# Substitutions in a helical minibinder against a DUF2164 family protein

The site on this target poses a mixed chemical problem. Its helices present a broad run of aliphatic and aromatic side chains, which favor greasy partners, but acidic, basic and amide groups are scattered among them, and a binder must not bury these without compensation. The target is a DUF2164 family protein from Lysinibacillus, and the binder is a minibinder of 69 residues. Computation supplies both the structures and every verdict on whether a substitution strengthens, weakens or preserves binding; nothing here is measured.

Target sequence: MIFSLGVRFVLKNFTDDQIQFILGEIQNYYLNERNEKISTNEANKVLEFFNYSIAPFFYNAILNDVIELVERQYSQLSGEIVNLQKMSMKETIKN

Starting binder sequence: PSLIKILAKIFVAFGKAILKDKIKDVLVKVMKDNGDDDDDNEEKAEARADQITEEAIERFLERLEEAES

Predicted complex (target, then binder):
């Protein structure tokens, strides 16, 4: 209950089917890698922890890459405009 | 395999559409400022958002795989 109060904010964009898939994957991990069968409620607590404490950092890391890609494309366009300015200034000076 | 890495991949896969939509909104806004406000601009903005978002996700997943030794 207490752990679920913050988690719904980030998970709000996922469908119920997507959430059930994630819970199943958590249960599969515990069974296969730790030889431990956990309940859906226990898996939900793990999901809430990940969503509250870890997932925002991963989304922000991806968004930083988006920012970099946009800035690179803008910088490339800016550089082409600066090159046009340098060509125009060079022609003015020579002429 | 790490549980964190498994969940990160799933969260990224499920969140891709949201990211594409957010980036599209920004690109469409920029194109409207240039007075070019039609369906072709939204289609171009969506294609651009898809390209940027796909590359950003691919870079993140590559870094995530490199962290797994």
């Amino acid at each position: 209950m207490i752990f679920s109060l913050g988690v719904r904010f980030v998970l709000k964009n996922f469908t119920d089917d997507q959430i059930q898939f994630i819970l199943g994957e958590i249960q599969n991990y515990y069974l296969n890698e730790r030889n431990e069968k956990i309940s859906t409620n226990e898996a939900n607590k793990v999901l809430e922890f990940f969503n509250y404490s870890i997932a925002p950092f991963f989304y922000n890391a991806i968004l930083n890459d988006v920012i970099e890609l946009v800035e690179r494309q803008y910088s490339q366009l800016s550089g082409e405009i600066v090159n046009l300015q340098k060509m125009s200034m060079k022609e003015t000076i020579k002429n | 395999p790490s549980l964190i890495k498994i969940l990160a991949k799933i969260f990224v896969a499920f969140g891709k559409a949201i990211l594409k939509d957010k980036i599209k909104d920004v690109l469409v806004k920029v194109m409207k400022d240039n007075g070019d406000d039609d369906d072709d601009n939204e289609e171009k903005a969506e294609a651009r958002a898809d390209q940027i978002t796909e590359e950003a996700i691919e870079r993140f997943l590559e870094r995530l795989e490199e962290a797994e030794s």

The greasy part of the target site includes Phe14, Phe21, Ile22, Ile26, Phe50, Ile54, Phe58, Ile62, Val66 and Leu69. Polar and charged neighbors include Gln18, Glu25, Glu33, Asp65, Arg72 and Gln73. In the model, binder helix 1 covers much of the greasy surface, while helix 2 lies along the stretch from target Phe58 to Gln73. The starting design is the first template.

## Step 1: Val12→Ile

The Val12→Ile substitution in helix 1 is predicted to be neutral, so the template stays as it is. Binder Val12 makes only slight contact with target Ile62. The longer Ile12 packs against both Phe58 and Ile62 of the target. Both side chains are aliphatic and suit these greasy neighbors, and the extra contact brings no predicted gain.

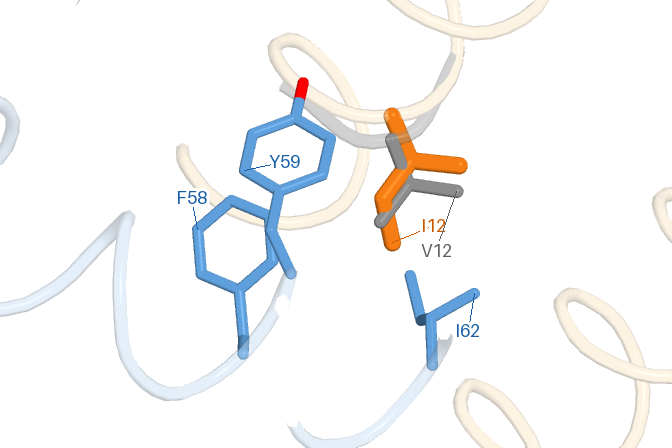
Close-up of Val12→Ile, with the old side chain in gray, the new one in orange and target residues Phe58, Tyr59 and Ile62 in blue. Here and below, any dashes link polar atoms that lie close in one sampled model; the text goes by what most predictions agree on, which may be fewer bonds.

## Step 2: Leu3→Asp with Leu7→Val

Together, Leu3→Asp and Leu7→Val are predicted to bind far worse, and the template is kept. In the template, binder Leu3 packs against target Ile26 and Tyr29, and Leu7 against Ile26 and Phe50. With both changed, the model no longer settles on a reliable placement for the binder, so no new contacts can be read. A charged Asp3 in place of a greasy side chain is a likely contributor, but the pair does not show how much the shorter Val7 adds.

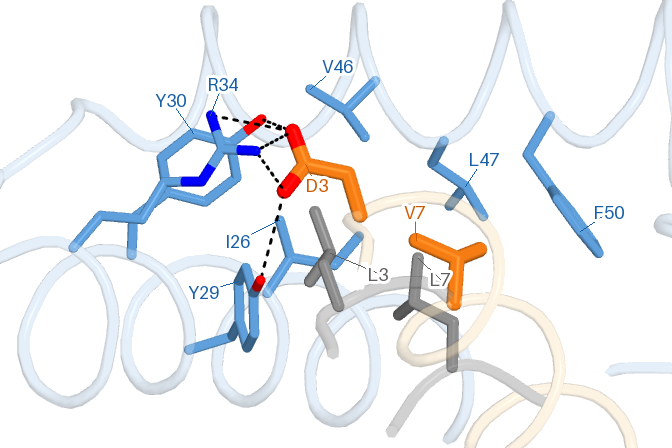
Close-up of Leu3→Asp and Leu7→Val near target residues Ile26, Tyr29, Tyr30, Arg34, Val46, Leu47 and Phe50.

## Step 3: Phe11→Val with Phe14→Asn

The calculation disfavors this pair of helix 1 substitutions, and the template does not change. Binder Phe11 reaches widely, packing against target Leu11, Phe14, Leu47, Phe50, Asn51 and Ala55. Val11 keeps Phe14 and Phe50, adds Tyr59, and forms a hydrogen bond to Tyr59 through its own backbone. Binder Phe14 packs against target Phe14, Gln18, Phe21 and Ile22; Asn14 keeps only Phe14 and hydrogen-bonds with Gln18. The loss of two large aromatic side chains from a greasy surface probably outweighs the new polar contacts, though the two effects cannot be separated.

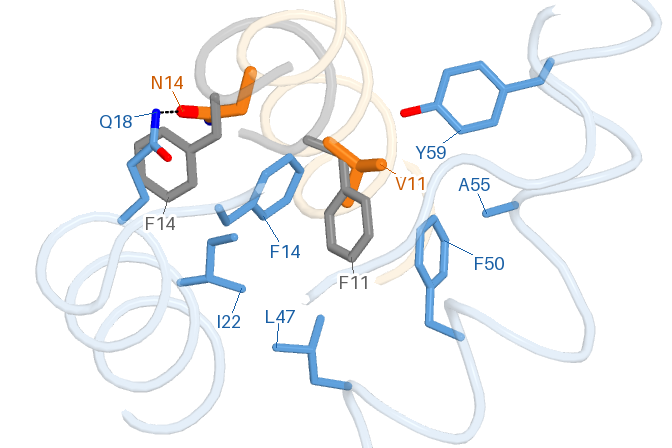
Close-up of Phe11→Val and Phe14→Asn near target residues Phe14, Gln18, Ile22, Leu47, Phe50, Ala55 and Tyr59.

## Step 4: Ile4→Asp

Ile4→Asp, near the start of helix 1, is predicted to diminish binding greatly, and the template is retained. Binder Ile4 packs against target Ile54 and Phe58. With Asp4, the predicted complex loses any dependable arrangement. This substitution stands alone, so the drop belongs to position 4. The likely reason is that a negative charge is poorly suited to an aliphatic and aromatic setting.

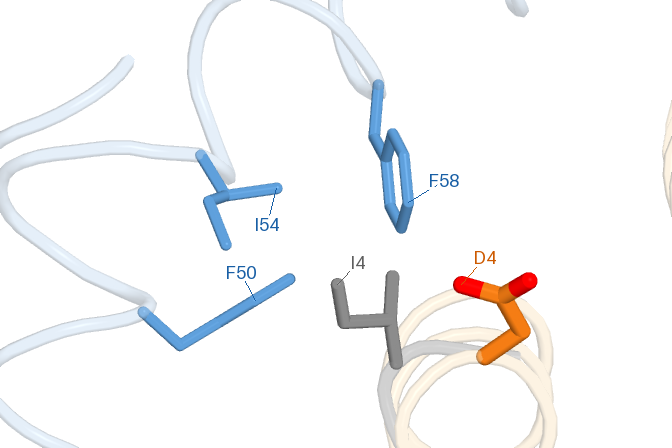
Close-up of Ile4→Asp near target residues Phe50, Ile54 and Phe58.

## Step 5: Val12→Trp with Ile52→Gln

This combination, one substitution in each helix, is predicted to bind worse, and the template carries on unchanged. Trp12 packs against target Tyr59 and Ile62, where Val12 has only a light touch on Ile62. In helix 2, Ile52 packs against target Val66 and Leu69, whereas Gln52 keeps only Leu69. Elsewhere, binder Phe11 gains target Val10 and binder Ala56 loses Asp65. Exchanging a greasy side chain for a polar one at position 52 may contribute, but the bulky Trp12 arrives at the same time and neither can be blamed alone.

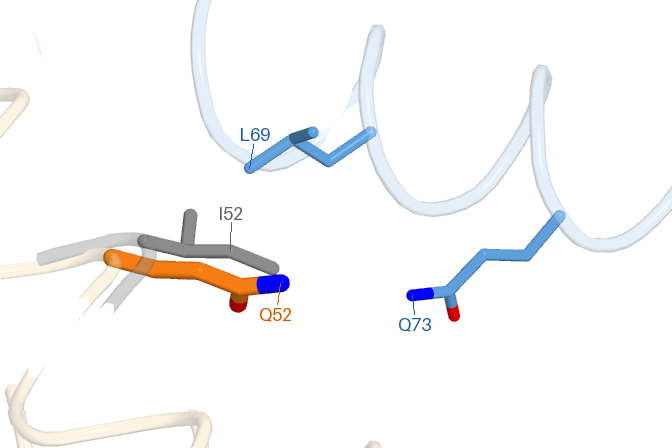
Close-up of Ile52→Gln near target residues Leu69 and Gln73, with the old binder laid onto the new pose.

## Step 6: Leu27→Phe with Arg48→Leu

The Leu27→Phe and Arg48→Leu pair is predicted to boost binding, and the design carrying both becomes the template. Leu27 has no steady contact with the target, while Phe27 lightly touches target Val70. Arg48 hydrogen-bonds with target Gln73, and Leu48 keeps only a slight contact there. Binder Ile23 also loses its packing on target Val66. On paper these changes look like a poor exchange, so the contacts do not explain the gain, and the pair does not reveal which substitution matters.

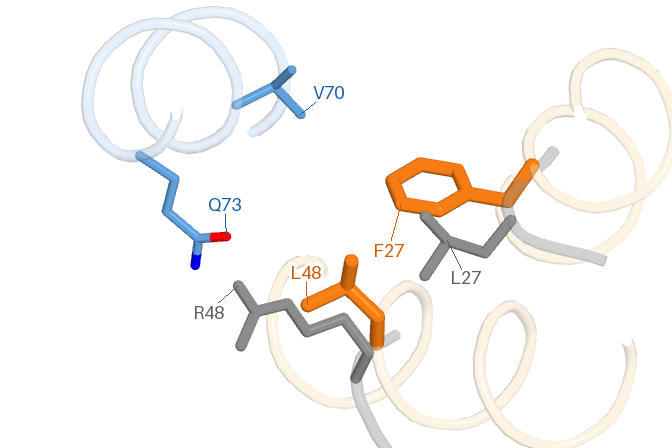
Close-up of Arg48→Leu and Leu27→Phe near target residues Val70 and Gln73.

## Step 7: Phe11→Leu with Phe14→Gln

On the new template, Phe11→Leu and Phe14→Gln are together predicted to be deleterious, and neither is kept. Binder Phe11 now packs against target Val10, Phe14, Ile22, Leu47, Phe50, Asn51 and Ala55, and its backbone hydrogen-bonds to Tyr59. Leu11 retains only Phe14, Ile22 and Phe50. Gln14 still packs against target Phe21 and Ile22, and its backbone hydrogen-bonds to Gln18, but its packing on target Phe14 is gone. The smaller Leu11 and the polar Gln14 both plausibly cost greasy contact; the pair leaves their shares unknown.

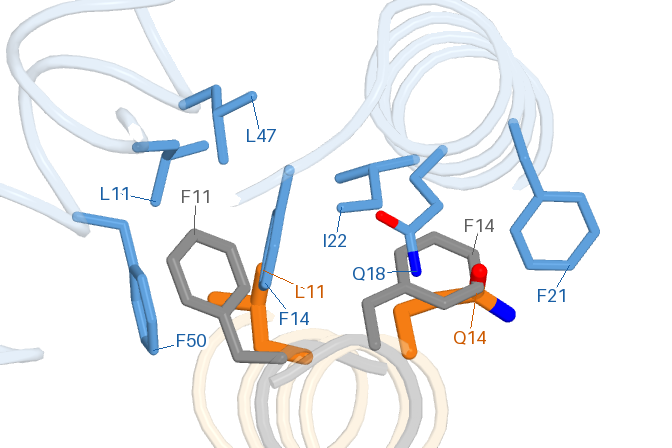
Close-up of Phe11→Leu and Phe14→Gln near target residues Leu11, Phe14, Gln18, Phe21, Ile22, Leu47 and Phe50.

## Step 8: Phe14→Asn

Made alone, Phe14→Asn is predicted to bind far worse, and the template keeps its Phe. Asn14 still packs against target Phe14 and Gln18 and gains a hydrogen bond with Gln18, but it gives up Phe21 and Ile22. Binder Phe11 loses target Ile22 as well, while Val12 picks up Ile62. A single polar contact seems not to repay the loss of an aromatic side chain among greasy residues. Here the cost can be assigned to position 14.

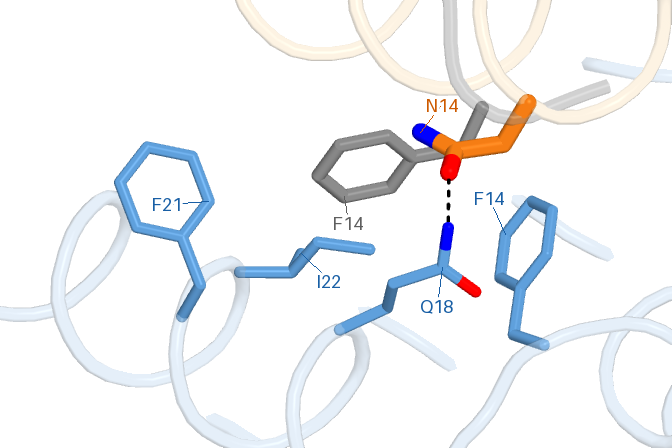
Close-up of Phe14→Asn near target residues Phe14, Gln18, Phe21 and Ile22.

## Step 9: Leu48→Val with Ala56→Leu

These two helix 2 substitutions are strongly disfavored by the calculation, and the template remains in place. Val48 packs against target Gln73, which Leu48 only grazes. Leu56 keeps Ala56's contacts with target Asp65 and Val66 and adds Ile62 and Leu69. Around them, binder Phe27 gains Gln73 and Tyr74, Ile23 regains Val66, and Ile52 loses Val66. The predicted contacts mostly grow, so they do not explain the large drop. Leu56 may be too bulky for a place that holds Ala, but Val48 changes too and the cause stays open.

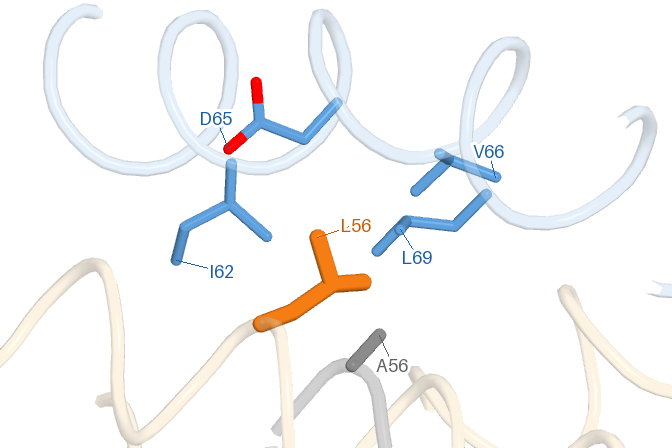
Close-up of Ala56→Leu near target residues Ile62, Asp65, Val66 and Leu69.

## Step 10: Phe14→Met with Phe27→Leu

Phe14→Met together with Phe27→Leu is predicted to be highly deleterious, so both Phe residues stay in the template. Met14 packs against the same target residues as binder Phe14 does: Phe14, Gln18, Phe21 and Ile22. Leu27, like Phe27, only brushes target Val70. Binder Phe11 loses target Ile22, while Val12 gains Ile62 and Ile23 gains Val66. These contacts give little sign of so large a loss. Both substitutions remove an aromatic ring, which may matter, but the pair cannot show at which position.

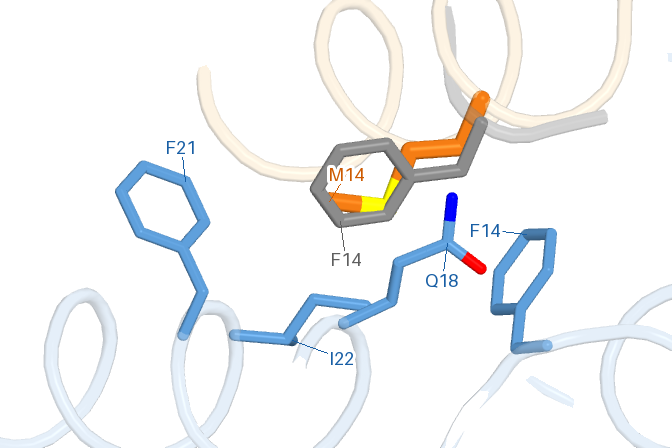
Close-up of Phe14→Met near target residues Phe14, Phe21, Ile22 and Gln18.

## Step 11: Ala8→Leu with Lys22→Ile

This helix 1 pair is predicted to bind worse, and the template does not take it up. Ala8 packs against target Phe58, and Leu8 reaches Phe50 as well. Lys22 and Ile22 of the binder both pack against target Phe9. Binder Pro1 also gains Glu33, and Val12 gains Phe58. Since no listed contact is lost, the contacts leave the result unexplained, and it could come from either position.

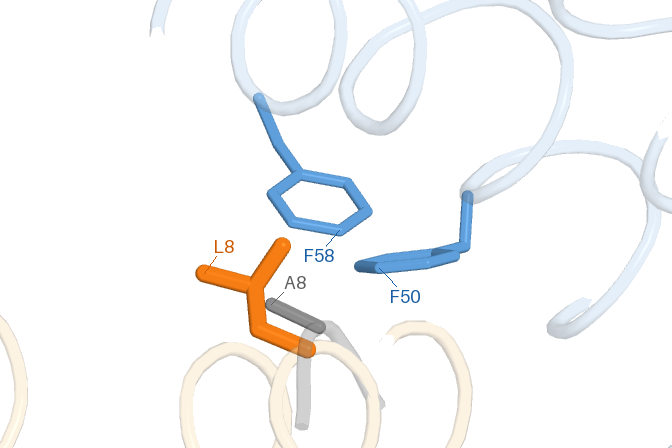
Close-up of Ala8→Leu near target residues Phe50 and Phe58.

## Step 12: Arg59→Lys

Arg59→Lys in helix 2 is predicted to be neutral, and the template keeps Arg. Arg59 packs against target Leu69 but sits close to target Arg72, which carries the same charge. Lys59 loses the packing on Leu69 and remains near Arg72. Both side chains are positively charged, so the electrostatic conflict probably persists either way, in keeping with the flat result.

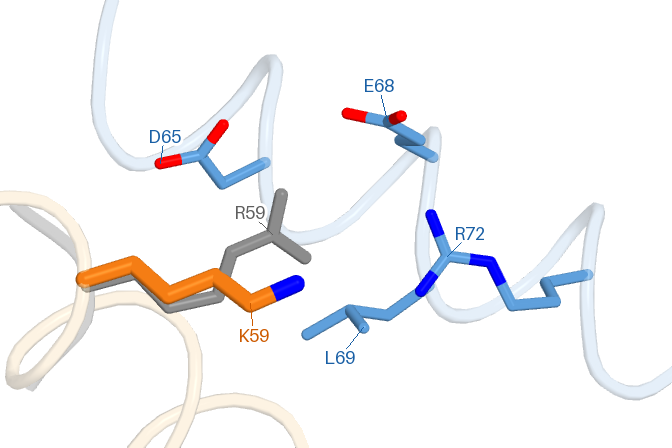
Close-up of Arg59→Lys near target residues Asp65, Glu68, Leu69 and Arg72.

## Step 13: Pro1→Ser with Leu7→Phe

Pro1→Ser and Leu7→Phe in combination are predicted to diminish binding, and the template is left alone. Position 1 makes only light contact with target Tyr29 and Glu33 before and after. Leu7 packs against target Ile26 and Phe50; Phe7 keeps Phe50, gives up Ile26 and gains Val46. Binder Phe11 meanwhile loses target Phe14, Ile22 and Leu47. The larger ring at position 7 may disturb its neighbor, although Ser1 is present too.

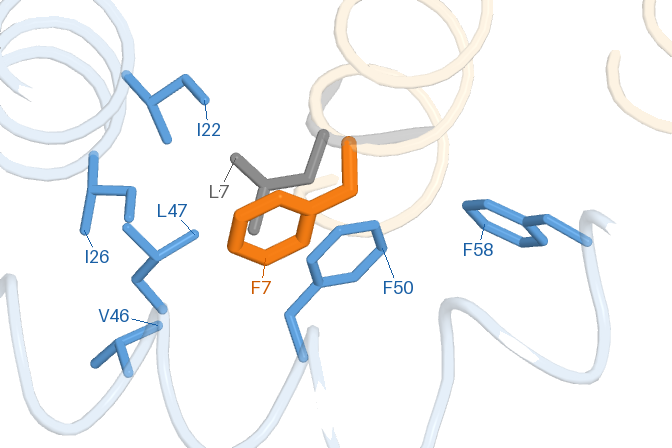
Close-up of Leu7→Phe near target residues Ile22, Ile26, Val46, Leu47, Phe50 and Phe58.

## Step 14: Ile23→Ser

The calculation disfavors Ile23→Ser in helix 1, and the template keeps Ile. Binder Ile23 lightly touches target Leu63 and Val66, and Ser23 retains only the touch on Val66. Binder Leu19 gains Leu63, and Val26 gains Ile67 and Val70, yet the prediction still falls. A small polar side chain is probably a weaker match than Ile for these aliphatic neighbors.

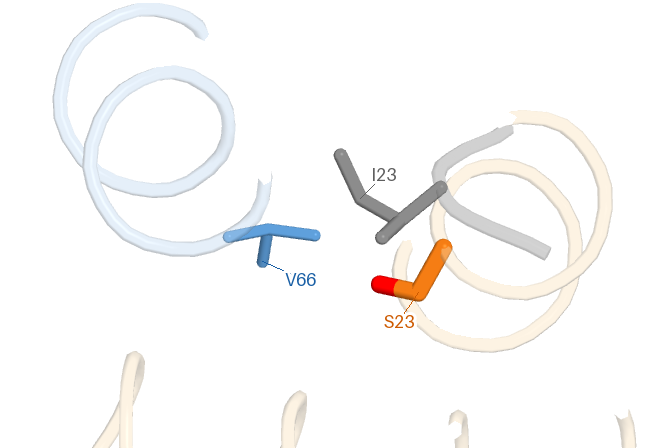
Close-up of Ile23→Ser near target residue Val66, with the old binder laid onto the new pose.

## Step 15: Leu7→Phe

Leu7→Phe by itself is predicted to bind worse, and the template retains Leu. Phe7 packs against target Phe50, Ala55 and Phe58 but gives up Ile26. Nearby, binder Leu3 and Ile4 gain Phe50, Ile4 loses Ile54, and binder Phe11 loses target Phe14 and Ile22. With no other substitution present, the penalty belongs to position 7. The likely cause is the size of the ring, which comes with lost contacts at neighboring binder residues.

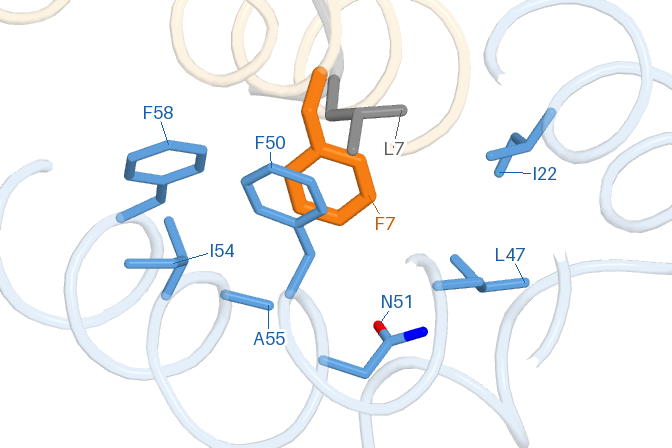
Close-up of Leu7→Phe near target residues Ile22, Leu47, Phe50, Asn51, Ile54, Ala55 and Phe58.

## Step 16: Ala8→Ile

Ala8→Ile is predicted to leave binding about where it is, and the template keeps Ala. Ile8 packs against target Phe50 and Phe58, where Ala8 meets only Phe58. Binder Pro1 gains packing on Glu33 and a hydrogen bond from its backbone to Tyr29, and Val12 gains Phe58. A larger aliphatic side chain is evidently tolerated in the model, but its added contacts earn no predicted advantage.

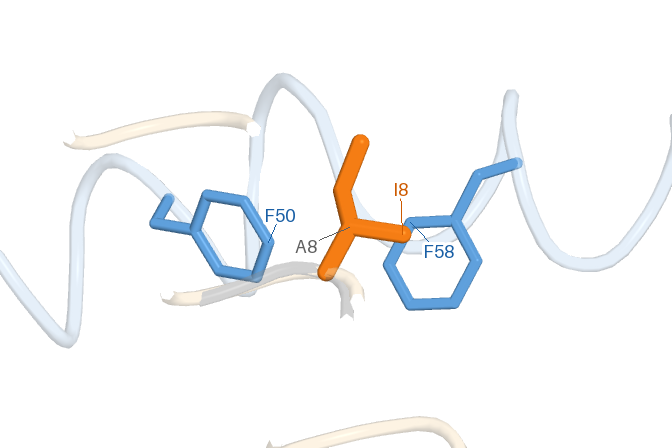
Close-up of Ala8→Ile near target residues Phe50 and Phe58.

## Step 17: Lys22→Gln

Lys22→Gln, in helix 1, is predicted to be beneficial, and the design with Gln22 becomes the template. Lys22 packs against target Phe9. Gln22 gives up that contact and hydrogen-bonds with target Tyr59 instead. A neutral, polar side chain that pairs with Tyr59 probably suits this spot better than a charged one lying against an aromatic ring.

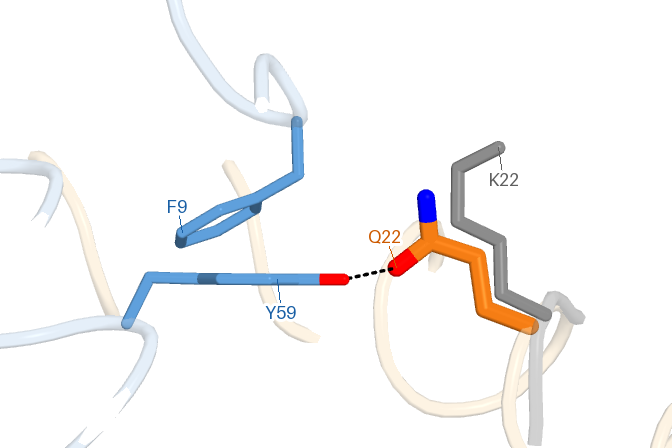
Close-up of Lys22→Gln near target residues Phe9 and Tyr59.

## Step 18: Lys9→Arg

Lys9→Arg is predicted to be neutral, and the template stays with Lys. Neither side chain has a steady contact with the target. The charge is also the same in both, so little reason for a change in binding is visible.

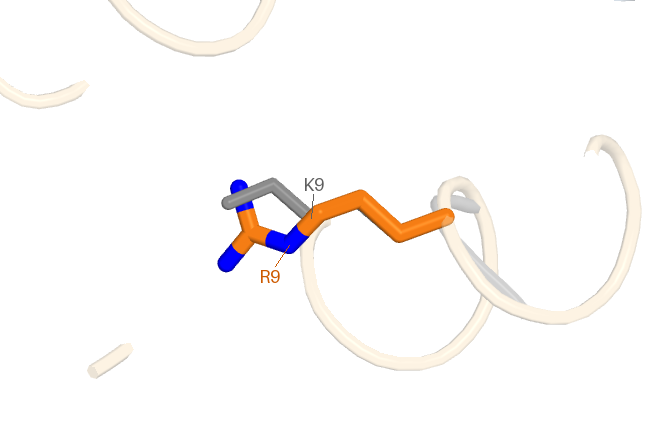
Close-up of Lys9→Arg, where no target residue is close enough to be drawn.

## The final design

The best design is the template from step 17, which differs from the start by Leu27→Phe, Arg48→Leu and Lys22→Gln. It is predicted to bind far better than the starting design, with a confidently modelled interface.

Final binder sequence: PSLIKILAKIFVAFGKAILKDQIKDVFVKVMKDNGDDDDDNEEKAEALADQITEEAIERFLERLEEAES

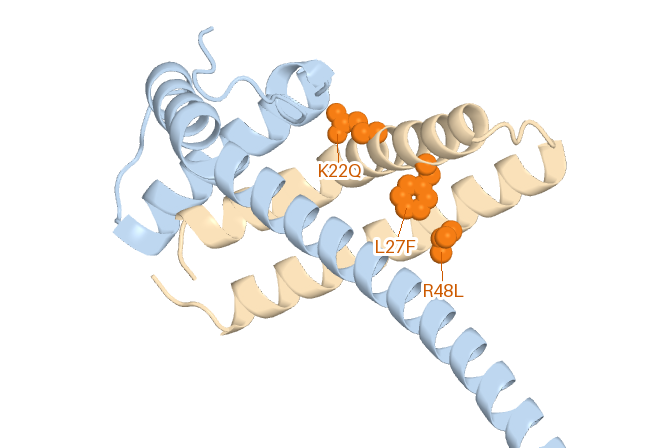
The whole final complex, with the target in pale blue, the binder in pale orange and the side chains that differ from the start as orange spheres.

## What this target favors in a binder

The predictions favor a greasy face on helix 1. Ile4, against target Ile54 and Phe58, should stay uncharged, and Leu3 probably should too, though its Asp was tried only alongside a change at position 7. Position 7 favors Leu over the larger Phe. Position 14 favors Phe: Asn alone is heavily penalized, and Gln and Met also fare badly in combinations. Phe11 has the widest reach, but it was changed only together with Phe14, so its own worth is unproven. Ile23 is preferred to Ser.

Some positions are forgiving. Val or Ile serves equally at position 12, Ala or Ile at 8, Arg or Lys at 59, and Lys or Arg at 9. Added contact at positions 8 and 12 brings no predicted gain, so more packing is not by itself a reason to enlarge a side chain.

Polar groups help where they find a suitable partner. Gln22, hydrogen-bonded with target Tyr59, is the clearest case, whereas Asn14 shows that a hydrogen bond does not make up for a lost aromatic side chain. On helix 2, Phe27's partner Leu48 is favored only as part of that pair. Keeping Ile52 greasy and Ala56 small is a reasonable but unisolated lesson. Arg63, which forms a salt bridge with target Asp65, and Phe60, which packs against Phe58, Ala61 and Ile62, remain untested.

Above all, the predictions advise against placing acidic side chains on the greasy surface, trading Phe14 for a polar residue, or crowding position 7.